A minibinder against a SnoaL-like domain-containing protein

The target, a SnoaL-like domain-containing protein: MANQFEEVIAKAYTAFNERKIDNALSTMQPDVQWSKAWEGGYISGHDEIKKYWTRQWTEINPKVDPVGFNQRENGSLEVKVHQNVKDLQNNILFDGFVKHVYTFQNGLIKTMDIELVENN

The starting minibinder, of 89 residues: QESIKEALRRVARKMLRSSDPEVREAGRVILEMLEKGKPPTDKIRQMLGLSPEEAEELRRAAGKGPEDRSAREKVLMFRLLFRAMELAQ

Backbone model:
């Protein structure tokens, strides 16, 4: 069971890193709720995620690599992510670890939230 | 979910309780930038891993509402947060 959800998540990250938006969206429910990271609130649905990522990629070049998985008792899947973000001139803006927390519905991503990793 | 400015404020307050006086000063400098728009001193800027241009970008970004920040500004604020967390350990 955890391996199935880990495969869905791995597909999503690979697709994101390759800028293959439709492949990434195929891992998500049509009404997926995607955290706007630390700004509060969510991006809802495939069209809005596509707009958000496309706009983001005009300014920065993020790479997100899952490096660990932990399933919580409530069924959420916790993913430790190595995140590298460069500007468009290839200068590193961020390199570190963050935590993504996913829930699933019918085998697809329903929600994604971001949490801090306090012990870097 | 906590905003990045709220998280920076929380971590900077933790830095004020550090046994290291330079970390305490860095926490105060972060709070003054967030609350009063004051630029950091060159010493603290360097400790935070910021070029002069990045520090000015962060100062301006901290004064904006979340919806007015660019993706670059959000990433730089996140980098500052990550660095502050390292210093607060």

The site combined hydrophobic target residues, including Trp38, Ile60, Leu93, Phe94, Val98 and Leu116, with the acidic Glu39, Glu59, Asp87 and Glu118. The binder met them mainly through its fifth helix, with further contacts from the preceding loop and its N-terminal region. All structures and changes in binding described here were computed, not measured. Each variant was made from, and compared with, the best design so far, called the parent.

1. Arg69→Tyr and Ser70→Tyr altered the loop before helix 5, where Arg69 formed a salt bridge with target Glu39 and Ser70 grazed target Glu59. The variant was predicted to bind far worse and was dropped. It could not be placed reliably on the target, so the lost charge pair and the bulk of the new rings remained only possible causes.

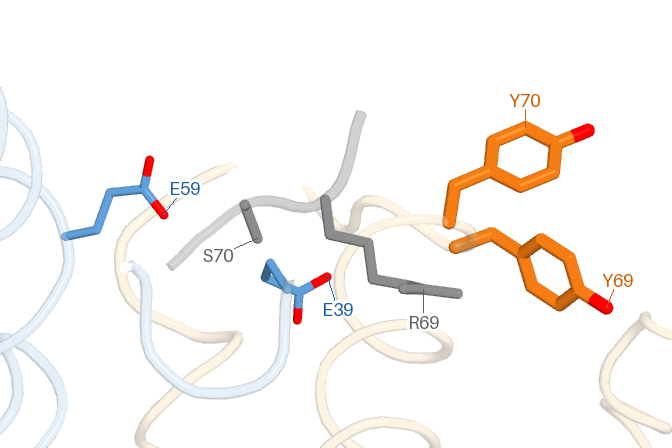
Arg69→Tyr and Ser70→Tyr laid onto the parent's pose near target Glu39 and Glu59, with old side chains gray, new ones orange and target residues blue. Here and below, any dashes link polar atoms that lie close in one sampled model; the text follows the consensus of the predictions, so the two can differ.

2. Gln46→Lys changed a helix 3 residue with no lasting target contact, while Phe82→Val removed a helix 5 ring that lay against target Phe94 and Asn120. The pair was predicted to be tolerated, without gain, and the parent stayed. Val82 still reached target Phe94, suggesting that a smaller hydrophobic group could serve here.

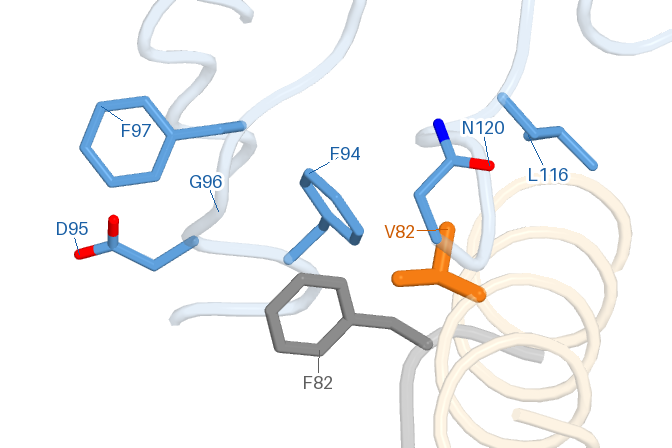
Phe82→Val beside target Phe94, Gly96, Leu116 and Asn120.

3. Val75→Leu was combined with Phe82→Ile. In helix 5, Val75 sat among target Ile60, Val85 and Leu93, and Phe82 met target Phe94 and Asn120. The variant came out behind in the prediction and was discarded. Leu75 added target Phe94 to its partners, but Ile82 only brushed target Leu116, and binder Arg72 lost its salt bridge to target Asp87. The reshaped side chains may have shifted the helix, though neither could be blamed alone.

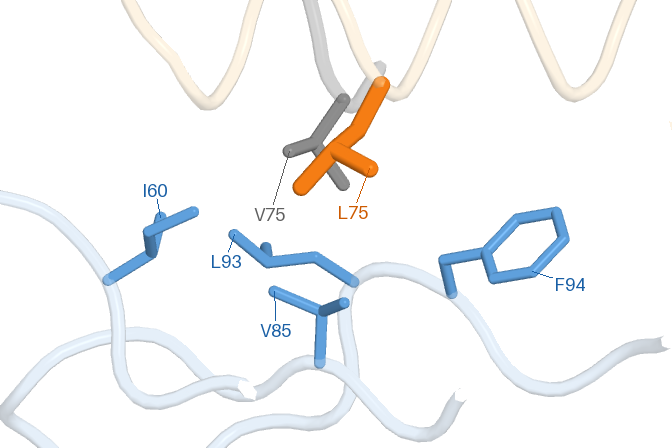
Val75→Leu among target Ile60, Val85, Leu93 and Phe94.

4. Met85→His replaced a side chain late in helix 5 that rested on target Leu116 and Glu118. This substitution was predicted to be advantageous and was carried forward. His85 kept the contact with target Leu116 and hydrogen-bonded to the backbone of target Val117. Elsewhere, binder Gln1 and Gln89 gained contacts with target Gly41 and Asn119 respectively, while binder Phe82 left target Asn120. Imidazole probably suited this target loop because it could both cover a leucine and pair with a polar backbone group.

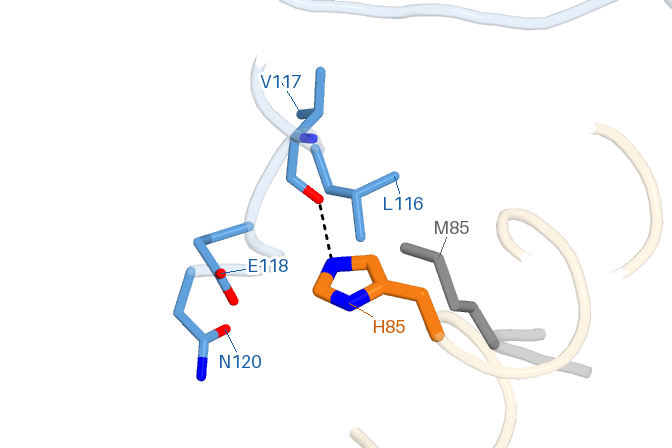
Met85→His beside target Leu116, Val117 and Glu118.

5. Ala71→Ile and Glu86→Gln lay at opposite ends of helix 5. Ala71 touched target Glu59 and Ile60, its backbone hydrogen-bonded to the former, whereas Glu86 had no regular partner. The variant came out ahead in the prediction and became the parent. Ile71 retained those contacts and extended to target Arg55 and Gln56, while Gln86 skimmed target Asn119. Binder Val75 gained target Trp38, although binder Gln1 lost its hydrogen bonds to the target. Fuller packing against the target helix was the likeliest benefit, but the substitutions were not separated.

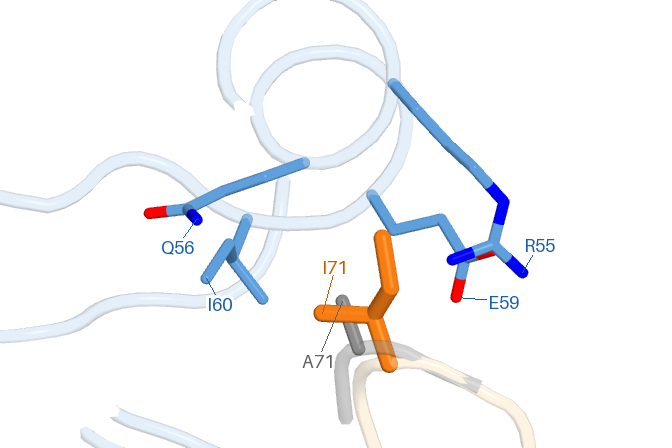
Ala71→Ile with target Arg55, Gln56, Glu59 and Ile60.

6. Lys74→Met and Arg79→Phe made two basic positions in helix 5 hydrophobic. Lys74 lay against target Trp38 and formed a salt bridge with target Glu39, though close to the like charge of target Arg55. Arg79 touched target Phe94 and hydrogen-bonded to the backbone of target Leu93. The pair was predicted to be severely damaging and was rejected. No dependable pose emerged. Neither new side chain could reproduce those polar bonds, which may have outweighed any relief of repulsion.

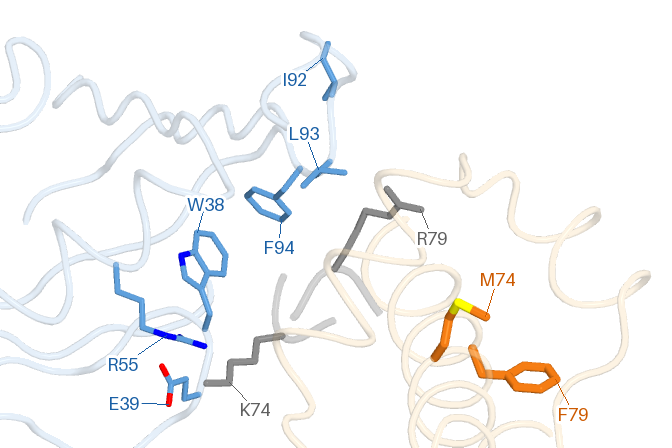
Lys74→Met and Arg79→Phe laid onto the parent's pose, with target Trp38, Glu39, Arg55, Leu93 and Phe94.

7. Ser70→Thr added a methyl group to a loop residue in slight contact with target Glu59. Predicted binding was essentially unchanged, and serine was kept. Thr70 made the same glancing contact, so the methyl apparently found little to do.

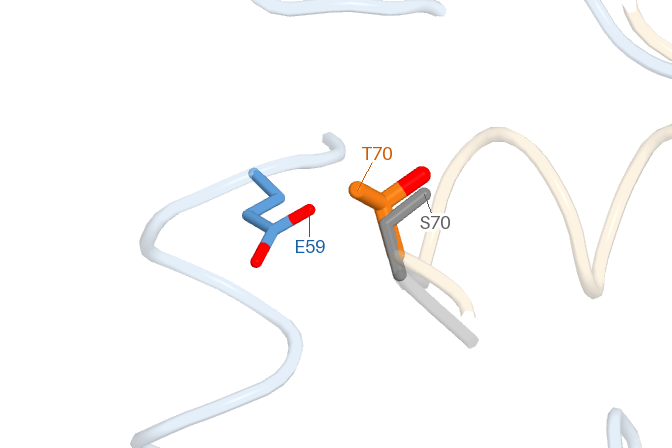
Ser70→Thr near target Glu59.

8. Phe78→Ile, Arg79→Val and Gln86→Arg all fell in helix 5. Phe78 nestled against target Trp38, Phe94, Val98 and Leu116, Arg79 engaged target Leu93 and Phe94, and Gln86 grazed target Asn119. The variant scored far below the parent and was set aside. Ile78 retained only target Trp38, Val79 touched target Phe94 but lacked the bond to target Leu93, and Arg86 brushed target Asn120. Binder Lys74 and Val75 also lost target Trp38, although binder Gln1 regained its hydrogen bonds. Thinner packing at the hydrophobic centre plausibly contributed to the decline.

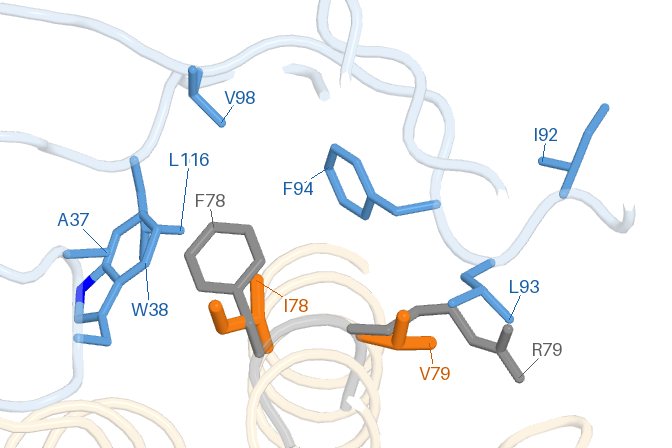
Phe78→Ile and Arg79→Val with target Trp38, Leu93, Phe94, Val98 and Leu116.

9. Gln1→Ser, Leu8→Ile and Leu58→Ile were made together. Gln1 lay on target Gly41 and Tyr42, while the leucines, in helices 1 and 4, had no persistent target contact. Predicted to bind better, this variant became the parent. Ser1 touched only target Tyr42, and neither isoleucine engaged the target. However, binder Ile4 gained target Glu39, binder Phe82 regained target Asn120, and binder Gln86 hydrogen-bonded to that asparagine's backbone. Contacts at the substituted positions did not explain the gain; a subtle resettling of the binder was possible.

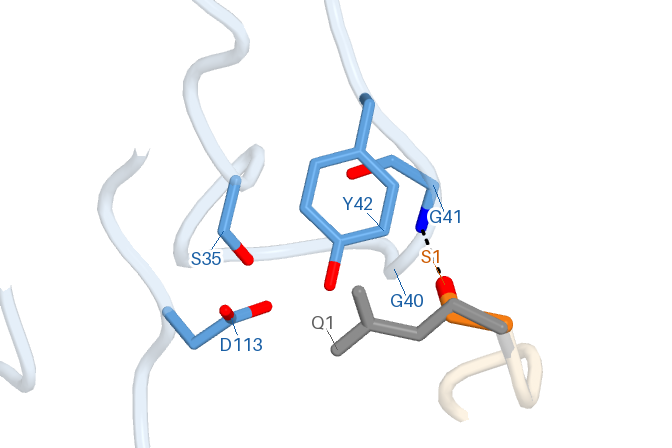
Gln1→Ser near target Ser35, Gly41 and Tyr42.

10. Gly65→Lys put a charged side chain at a loop position that held no target residue. The variant came out about level in the prediction and was not retained. Lys65 found no partner either, consistent with a position outside the interface. Binder Gln89 gained a hydrogen bond to target Glu118, and binder Ile4 lost target Glu39.

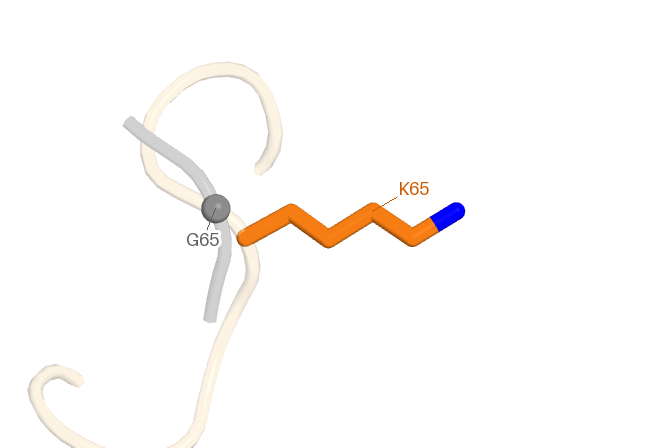
Gly65→Lys, with no target residue close enough to be drawn.

11. Ser70→Thr was paired with Phe82→Arg. Ser70 skimmed target Glu59, and Phe82 now lay across target Phe94, Gly96 and Asn120. The combination was expected to hurt greatly, and the parent stood. Thr70 behaved like serine. Arg82 touched target Phe94 and hydrogen-bonded to target Asn120, but missed target Gly96, and binder Gln86 lost its own bond to that asparagine. Since Thr70 had been tolerated in the previous parent, arginine was the probable cause, perhaps through the cost of placing a charge against a nonpolar surface.

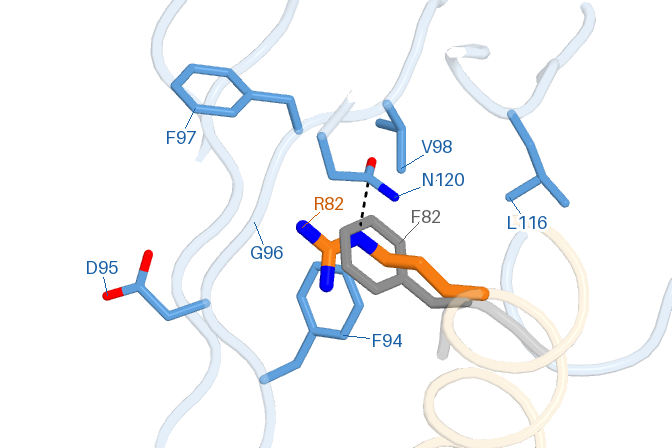
Phe82→Arg beside target Phe94, Gly96 and Asn120.

12. Ser1→Arg and Ser3→Leu accompanied Ile71→Ser. Ser1 touched target Tyr42, Ser3 grazed target Glu39, and Ile71 spanned target Arg55, Gln56, Glu59 and Ile60. The variant scored below the parent and was dropped. Arg1 hydrogen-bonded to target Ser35 and the backbone of target Ile114, and Leu3 made only faint contacts. Ser71 added a hydrogen bond to target Glu59 but no longer reached target Arg55 or Gln56. The new polar bonds apparently did not repay the lost packing, in keeping with variant 5.

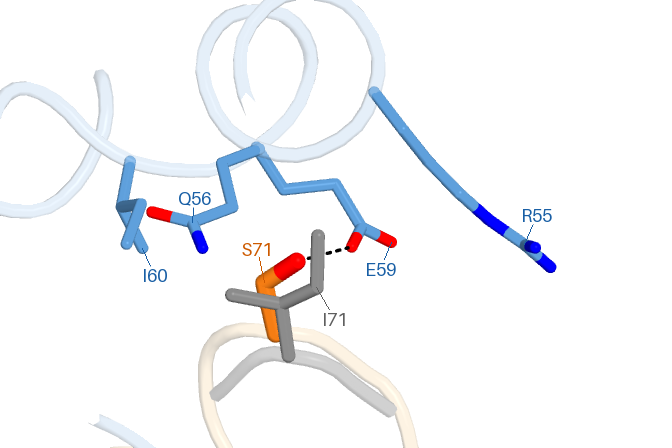
Ile71→Ser with target Arg55, Gln56, Glu59 and Ile60.

13. Phe82→Arg, His85→Met and Gln86→Ala remodelled the end of helix 5. Phe82 covered target Phe94, Gly96 and Asn120, while His85 and Gln86 bonded to the backbones of target Val117 and Asn120 respectively. The prediction put this variant far behind, and it was discarded. Arg82 kept target Phe94 and bonded to the backbones of target Phe97 and Val117. Met85 rested on target Leu116 without a hydrogen bond, and Ala86 scarcely reached target Glu118. Both the introduced charge and the forfeited bonds probably mattered, given variants 11 and 4.

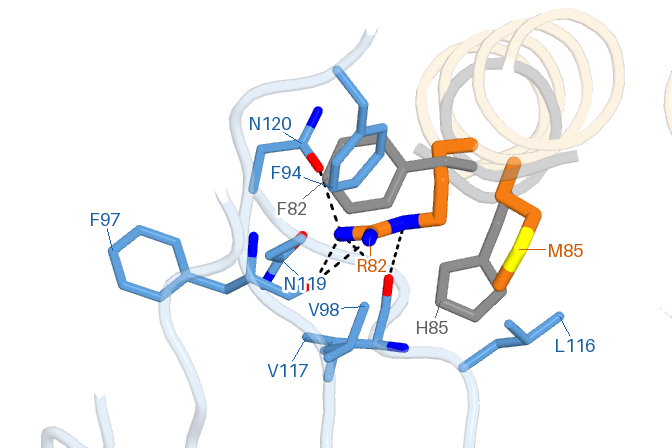
Phe82→Arg and His85→Met with target Phe94, Phe97, Leu116, Val117 and Asn120.

14. Ser3→Arg and Ser70→Tyr enlarged two loop serines that lightly touched target Glu39 and Glu59 respectively. Much worse binding was predicted, and neither was kept. The placement of the variant was too uncertain to assign contacts. Tyr70 was shared with variant 1, suggesting too little room for a ring there, but it was never examined alone.

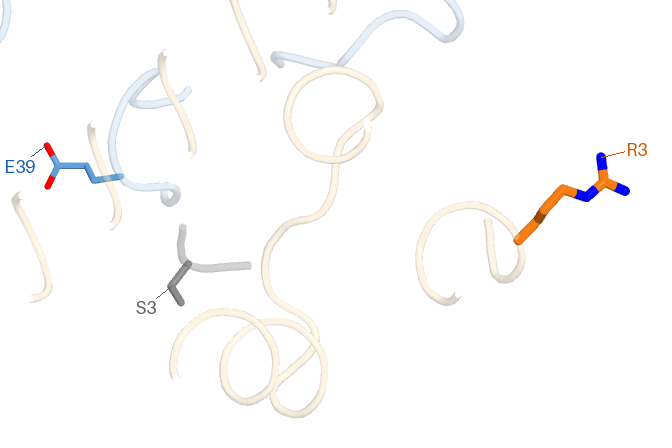
Ser3→Arg laid onto the parent's pose near target Glu39.

15. Ile4→Val, Arg72→Asp and Val75→Asn changed residues in helices 1 and 5. Ile4 met target Glu39, Arg72 paired with target Asp87 and lay on target Leu93, and Val75 touched target Trp38 and Leu93. The set was predicted to be highly damaging and was rejected. Without a trustworthy pose, only chemistry suggested reasons: Asp72 could have repelled target Asp87, and Asn75 would have brought an amide among hydrophobic groups.

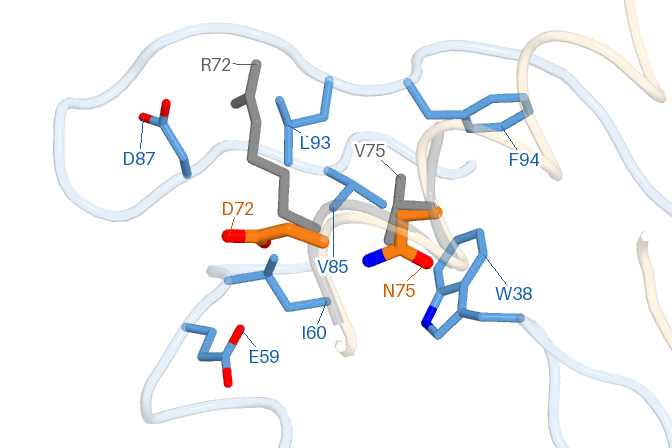
Val75→Asn and Arg72→Asp laid onto the parent's pose, with target Trp38, Ile60, Asp87 and Leu93.

16. Glu53→Lys reversed a charge in helix 4 that had no stable target contact. The variant scored about even with the parent, which was retained. Lys53 likewise stayed out of the interface, which probably explained the indifference.

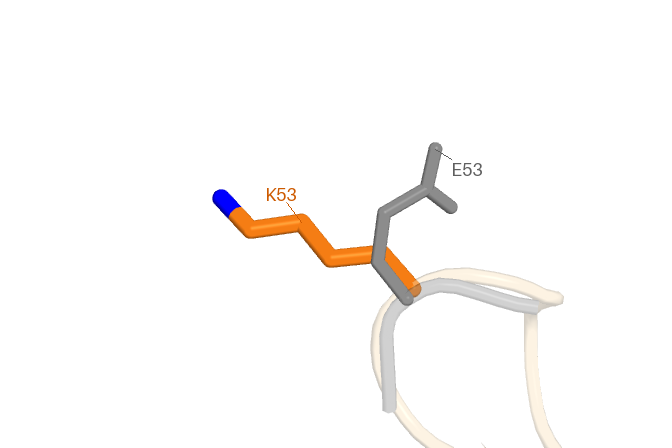
Glu53→Lys, with no target residue near enough to be shown.

The best design was variant 9, which carried Gln1→Ser, Leu8→Ile, Leu58→Ile, Ala71→Ile, Met85→His and Glu86→Gln. It was predicted to bind far better than the starting design, and its interface was modelled with confidence.

Its sequence: SESIKEAIRRVARKMLRSSDPEVREAGRVILEMLEKGKPPTDKIRQMLGLSPEEAEEIRRAAGKGPEDRSIREKVLMFRLLFRAHQLAQ

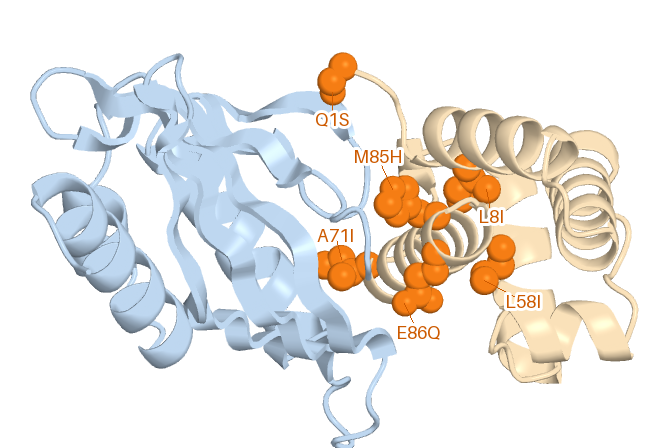
The whole final complex, with the target pale blue, the binder pale orange and side chains that differ from the start as orange spheres.

The predictions favored an interface carried by binder helix 5. Its hydrophobic face placed Ile71 against the target helix, Val75 against target Trp38 and Leu93, Phe78 among target Trp38, Phe94, Val98 and Leu116, and Leu81 on target Leu116. Binder position 82 suited a nonpolar group that reached target Phe94, either phenylalanine or, in an early variant, valine. Around this face, the favored designs kept binder Arg72 and Lys74 opposite target Asp87 and Glu39, and used binder Arg79, His85 and Gln86 to hydrogen-bond to the target backbone. Only His85 was shown to be a predicted gain on its own. Judging from combined substitutions, the predictions disfavored tyrosine at binder position 70, serine at 71, leucine or asparagine at 75, a smaller side chain at 78, arginine at 82, and removal of the basic residues at 72, 74 and 79.